Interviewer: How does a small helical binder cover a surface where greasy side chains sit among charged ones? That is the problem posed by this MerR family transcriptional regulator from Nocardiopsis.

The target reads: MTAAERLRPRTVRRGRDLLTTREVADLLRVRPVTVALWAQAGKVPSVPTADGGVGHPRDQVLDLVARGGVLAEALSALEAVRELALSIGAETEAADIGRLIATLRP

The starting minibinder, of 67 residues, reads: SLSLEEILKEAQKAMIALLHIDPSADIDYEELKSIFKRIMKVSGSYSEEAWESIEKELEELDEELSQ

Computed backbone of the complex, before any changes:
């Protein structure tokens, strides 16, 4: 690392406390635009950064991930529909949903 | 009845959640819709009006997320 590189101003901080919108989207497995919309609605914590953007506090985002997120909600709803399909004898349709669930699980 | 309303509620919930998921997940939304329609038809309680209302809401959300 040259002396000139040590003296360059840093316009973006890579902090262990803040995540980018893209990093949050990757963790929640949603579109980046969804993160922006949820941050505007107060559903995703955010703070302003020095470069005029936003950062997302890591620990609060990880709490959101631990609560299951959008994928867990989708899987739960699909399993509920699968069970209802079985209860009415729609066994082919229940199997079709089961395959989709398997594709979505990590 | 309550079972039909529950199926519609859970189906809509699943599709809304899946629309927020990264498009790289390659989800076949038309197959999913077809599966849900077949379930409701087996139940004997399929309502075209209720389904069209759900599809309209999903189309509006998809458009918003694509901007």
């Amino acid at each position: 690392m040259t002396a000139a590189e040590r003296l360059r101003p840093r316009t973006v901080r890579r902090g262990r406390d803040l995540l980018t919108t893209r990093e949050v989207a990757d963790l929640l497995r949603v579109r980046p635009v969804t993160v922006a919309l949820w941050a505007q609605a107060g559903k995703v914590p955010s703070v302003p950064t020095a470069d005029g953007g936003v950062g997302h506090p890591r620990d609060q985002v990880l709490d959101l991930v631990a609560r299951g997120g959008v994928l867990a909600e989708a899987l739960s709803a699909l399993e509920a529909v699968r069970e209802l399909a079985l209860s009415i004898g729609a066994e082919t349709e229940a199997a079709d949903i089961g395959r989709l669930i398997a594709t979505l699980r990590p | 009845s309550l079972s039909l309303e529950e199926i519609l509620k859970e189906a809509q919930k699943a599709m809304i959640a899946l629309l927020h998921i990264d498009p790289s997940a390659d989800i076949d939304y038309e197959e999913l819709k077809s599966i849900f329609k077949r379930i409701m038809k087996v139940s004997g309680s399929y309502s075209e009006e209720a389904w069209e209302s759900i599809e309209k809401e999903l189309e509006e959300l998809d458009e918003e997320l694509s901007q």

Designer: It has to shield nonpolar surface from water without burying unpartnered charges. Every structure and binding outcome here is computed, not measured.

Interviewer: If K13R+L18P+E64L were made in the starting binder, would binding suffer?

Designer: Yes, predicted binding suffers. In helix 1, R13 loses the lysine's contact with target A77, and P18 only grazes target V70 and A74, where leucine rests against A74. In helix 3, L64 meets target E23, and the binder shifts. Proline may disrupt the helix, but the substitutions cannot be judged separately here.

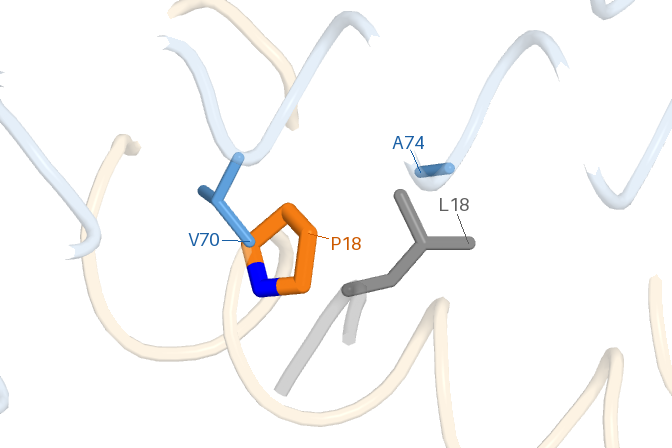
L18P near target V70 and A74, with the old binder overlaid on the new pose, the old side chain gray, the new orange and target residues blue. Only one of the repeated predictions is pictured each time, with dashes for its possible hydrogen bonds; the description keeps to bonds found in a majority of the models.

Interviewer: How does L19K alter the interaction?

Designer: It leaves the predicted interaction about the same. This helix 1 position hydrogen-bonds to target R31 through its backbone, which lysine does too. The starting design remains the current lead.

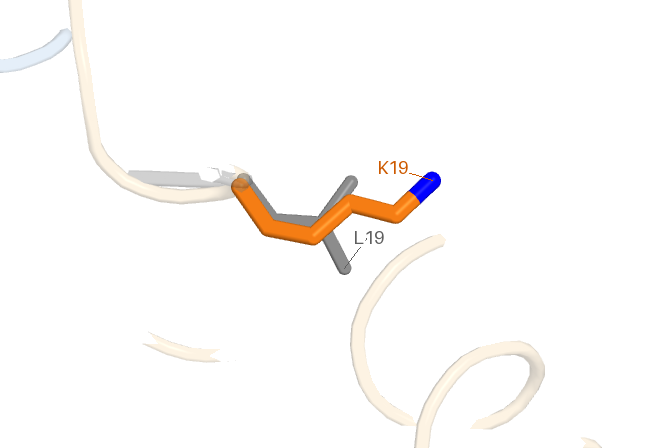
L19K, with no target residue near enough to draw.

Interviewer: Could R38Y give the binder a tighter hold?

Designer: No, a far looser one is predicted. R38, in helix 2, forms salt bridges with target E93 and D96. Tyrosine has no positive charge to offer them, a plausible cause, though this design cannot be placed reliably on the target.

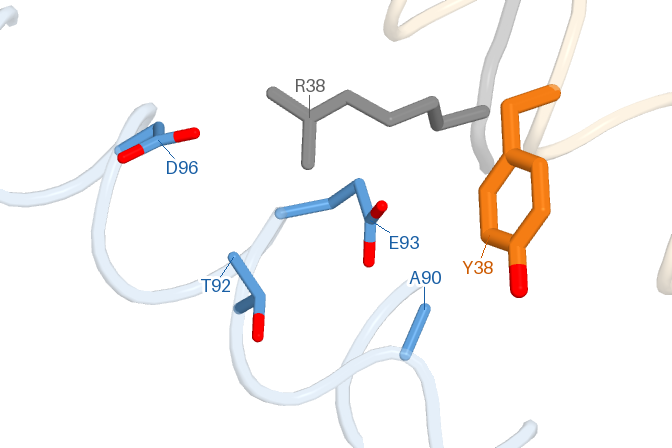
R38Y with target A90, T92, E93 and D96.

Interviewer: Would binding suffer with M15I?

Designer: No, it is actually predicted to improve. Methionine has no stable contact from this helix 1 position, whereas isoleucine meets target L78, a good hydrophobic match. The binder shifts, bringing its L4 against target L84 and its I7 and L8 against target V81, while contacts from its E10, A14 and A17 are lost or redirected. The gain may reflect that whole reseating. This becomes the current lead.

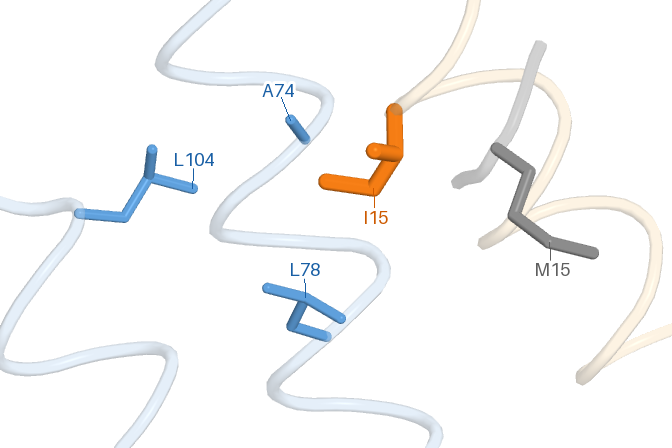
M15I with target A74, L78 and L104, the old binder overlaid on the new pose.

Interviewer: What does L18I+I27S+E31R do to the interaction?

Designer: It greatly diminishes the predicted interaction, leaving no trustworthy pose. In the current lead, L18 nestles among target V70, L71, A74 and L104, loop residue I27 also touches target L104, and E31 in helix 2 brushes target R99 and L100. Reshaped packing, lost hydrophobic surface and charge repulsion are all possible causes.

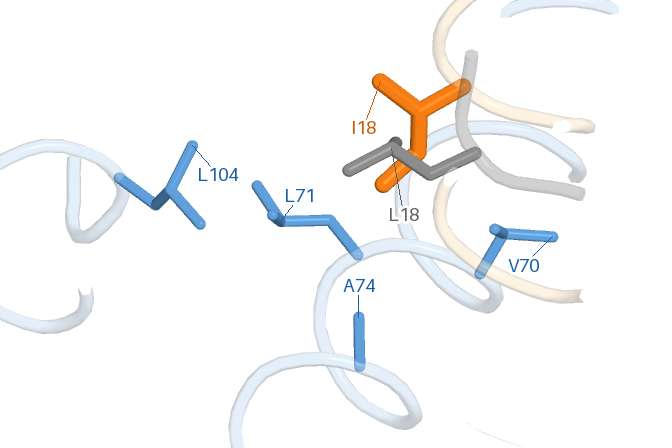
L18I with target V70, L71, A74 and L104.

Interviewer: Could E10D+A14I+I21L tighten the hold?

Designer: Yes, the modelled hold is tighter. All three lie in helix 1. I14 reaches target E73 as well as A74, L21 keeps target V70 but gives up A66 and R67, and position 10 has no lasting contact either way. The binder's loop residue D26 also settles against target T103. No single substitution can take the credit, and all three join M15I in the current lead.

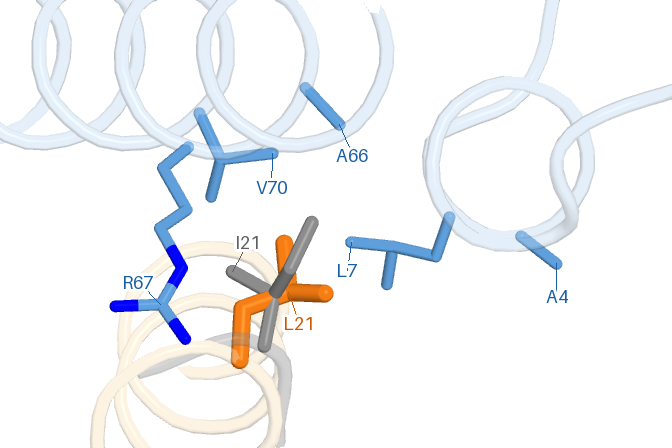
I21L with target A4, L7, A66, R67 and V70.

Interviewer: If I35F were made, would binding suffer?

Designer: Yes, severely, by prediction. From helix 2, I35 fits among target E93, D96, I97 and L100. An aromatic ring is probably too bulky for that space, though there is no dependable pose to confirm it.

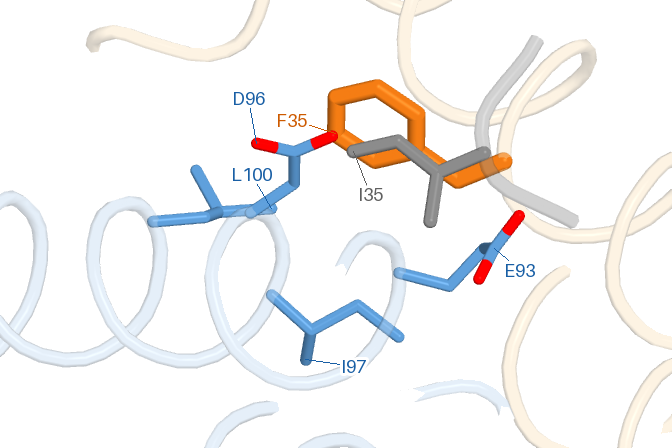
I35F with target E93, D96, I97 and L100.

Interviewer: How does L18I alone alter the interaction?

Designer: The computed interaction is greatly diminished. Isoleucine keeps target V70 and L71 but misses L104. The binder shifts, parting its I15 from target L78 and its D26 from target T103. Since the two side chains are the same size, branching next to the backbone seems to fit poorly here.

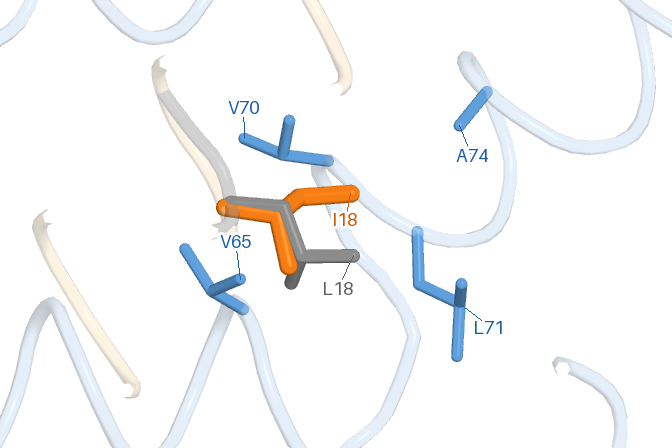
L18I with target V65, V70, L71 and A74, the old binder overlaid on the new pose.

Interviewer: Might L18A+L21V+L65F give a tighter hold?

Designer: No, a looser hold is expected. A18 retains target V70 but loses L71 and L104. V21 adds target R67 to V70, and position 65, in helix 3, still has no regular partner. The shortened side chain at 18 is a likely cause, but it is not isolated.

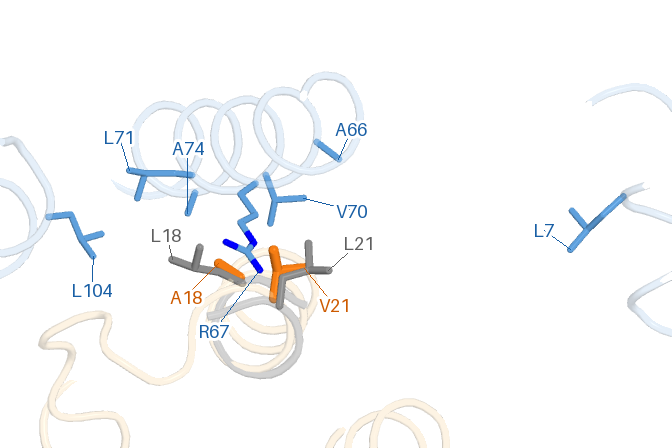
L21V and L18A with target residues including R67, V70, L71 and L104.

Interviewer: Would L58V+L61Y+E64K hurt binding?

Designer: No, predicted binding holds steady. None of these helix 3 positions consistently touches the target before or after, which probably explains the tolerance. The substitutions are not carried forward.

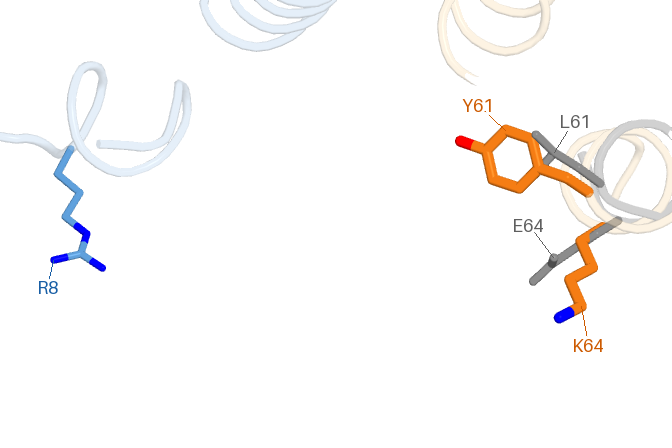
E64K and L61Y with target R8.

Interviewer: Tell me how I35V alters the interaction.

Designer: It is essentially unaltered in the prediction. Valine keeps target E93, D96 and I97 but falls short of L100, which the binder's E31 now touches. A smaller side chain with isoleucine's branching appears adequate, though the current lead keeps I35.

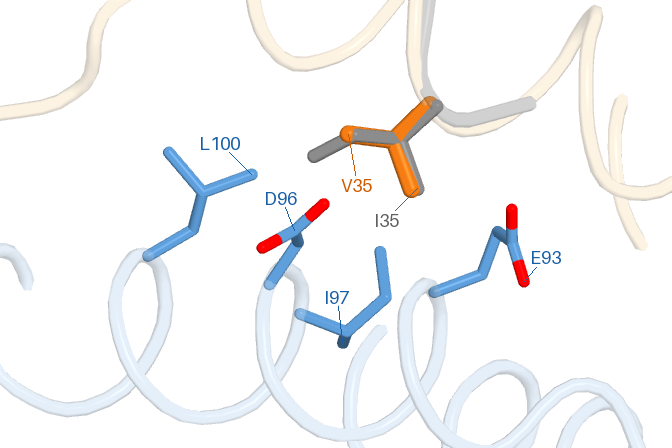
I35V with target E93, D96, I97 and L100.

Interviewer: Could I14S strengthen the hold?

Designer: No, the predicted hold stays similar. Serine keeps target A74, loses E73 and hydrogen-bonds to target K43. Either that bond compensates or bulk at 14 matters little. I14 stays.

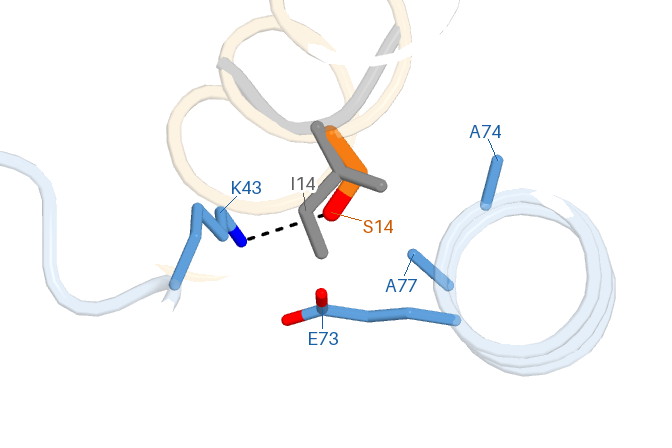
I14S with target K43, E73, A74 and A77, the old binder overlaid on the new pose.

Interviewer: If L18E were made, would binding suffer?

Designer: Yes, modelled binding suffers. Glutamate lies against target V70, L71 and A74 and hydrogen-bonds to the L71 backbone, but it misses target L104, and the binder's D26 no longer rests on target T103. The new bond probably cannot repay the cost of putting a charge in a greasy patch.

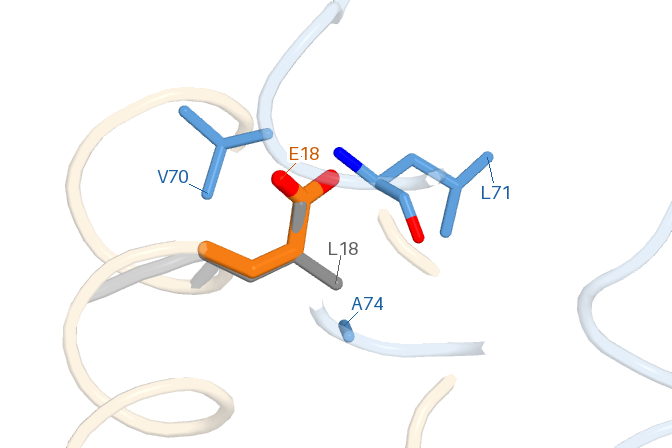
L18E with target V70, L71 and A74, the old binder overlaid on the new pose.

Interviewer: What effect does I35L have on the interaction?

Designer: The predicted interaction is diminished. Leucine keeps target E93, D96 and I97 and loses L100, but so does valine, so that cannot be the whole explanation. Here the binder also loses L18's contact with target L104, L32's with target L100, and D26's backbone hydrogen bond to target T103. Moving the branch outward may unsettle the surrounding fit.

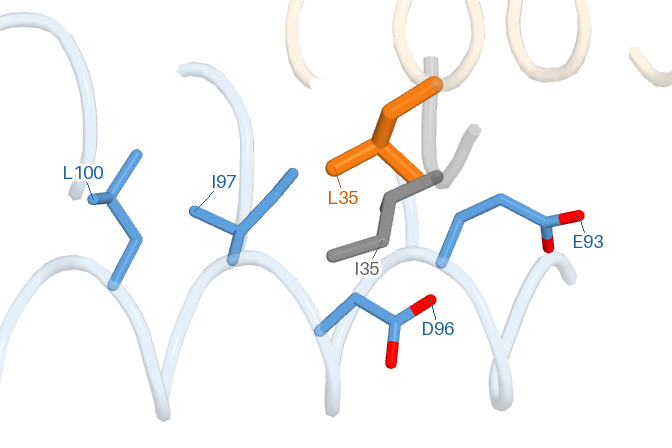
I35L with target E93, D96, I97 and L100.

Interviewer: Could L4W+I14F+L21Y give a tighter hold?

Designer: No, the computed hold is looser. Along helix 1, W4 adds target I88 to L84, F14 keeps target E73 and A74, and Y21 trades target V70 for A66. In helix 2, I39 and V42 lose target A85 and A90, respectively. Together, the larger rings may prop that helix away.

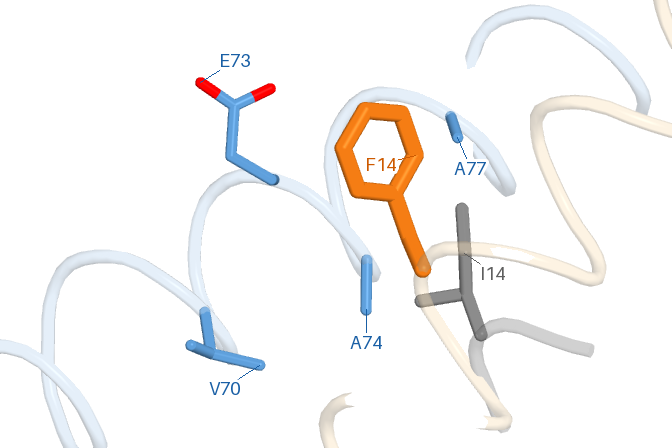
I14F with target V70, E73, A74 and A77.

Interviewer: Would binding suffer with E64L alone?

Designer: No, it is expected to hold steady. Leucine reaches target E23 from helix 3, where glutamate has no persistent partner. A greasy side chain beside an acidic one presumably earns little, and the current lead is unchanged.

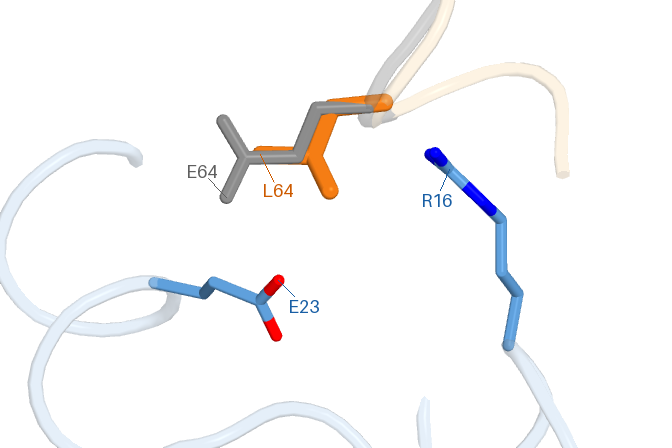
E64L with target R16 and E23, the old binder overlaid on the new pose.

Interviewer: How does R38Y alter the interaction when made in the current lead?

Designer: The predicted interaction is again greatly diminished. Tyrosine still leans on target E93, but the salt bridges to E93 and D96 disappear. The binder's L18, D26 and I35 also lose links to target L104, T103 and L100, respectively. This suggests that the charge pairing helps seat the wider interface.

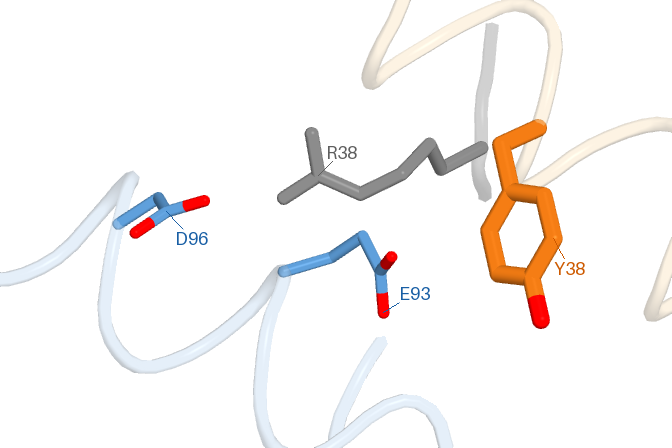
R38Y with target E93 and D96.

Interviewer: Which design comes out best overall?

Designer: The one carrying E10D+A14I+M15I+I21L. It is predicted to bind far better than the start, with a confidently modelled interface.

Its sequence is: SLSLEEILKDAQKIIIALLHLDPSADIDYEELKSIFKRIMKVSGSYSEEAWESIEKELEELDEELSQ

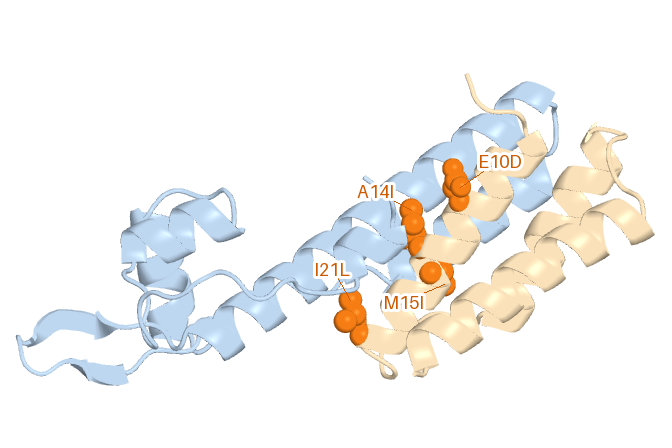
The final complex, with the target pale blue, the binder pale orange and side chains that differ from the start as orange spheres.

Interviewer: So what does this target want from a binder?

Designer: The predictions favor a closely fitted, mostly aliphatic face with a well-placed positive charge. On helix 1, that means isoleucine at 15 against target L78 and leucine at 18 spanning target V70, L71 and L104, with the binder's L4, I7 and L8 covering target V81 and L84. In the loop, D26 and I27 meet target T103 and L104. On helix 2, they favor isoleucine or valine at 35 and arginine at 38 facing target E93 and D96. Position 14 accepts serine, and the helix 3 substitutions made on their own change little. The predictions argue against isoleucine or glutamate at 18, leucine or phenylalanine at 35, and tyrosine at 38. Shape appears to matter alongside greasiness, since 18 prefers leucine to isoleucine and 35 prefers the reverse.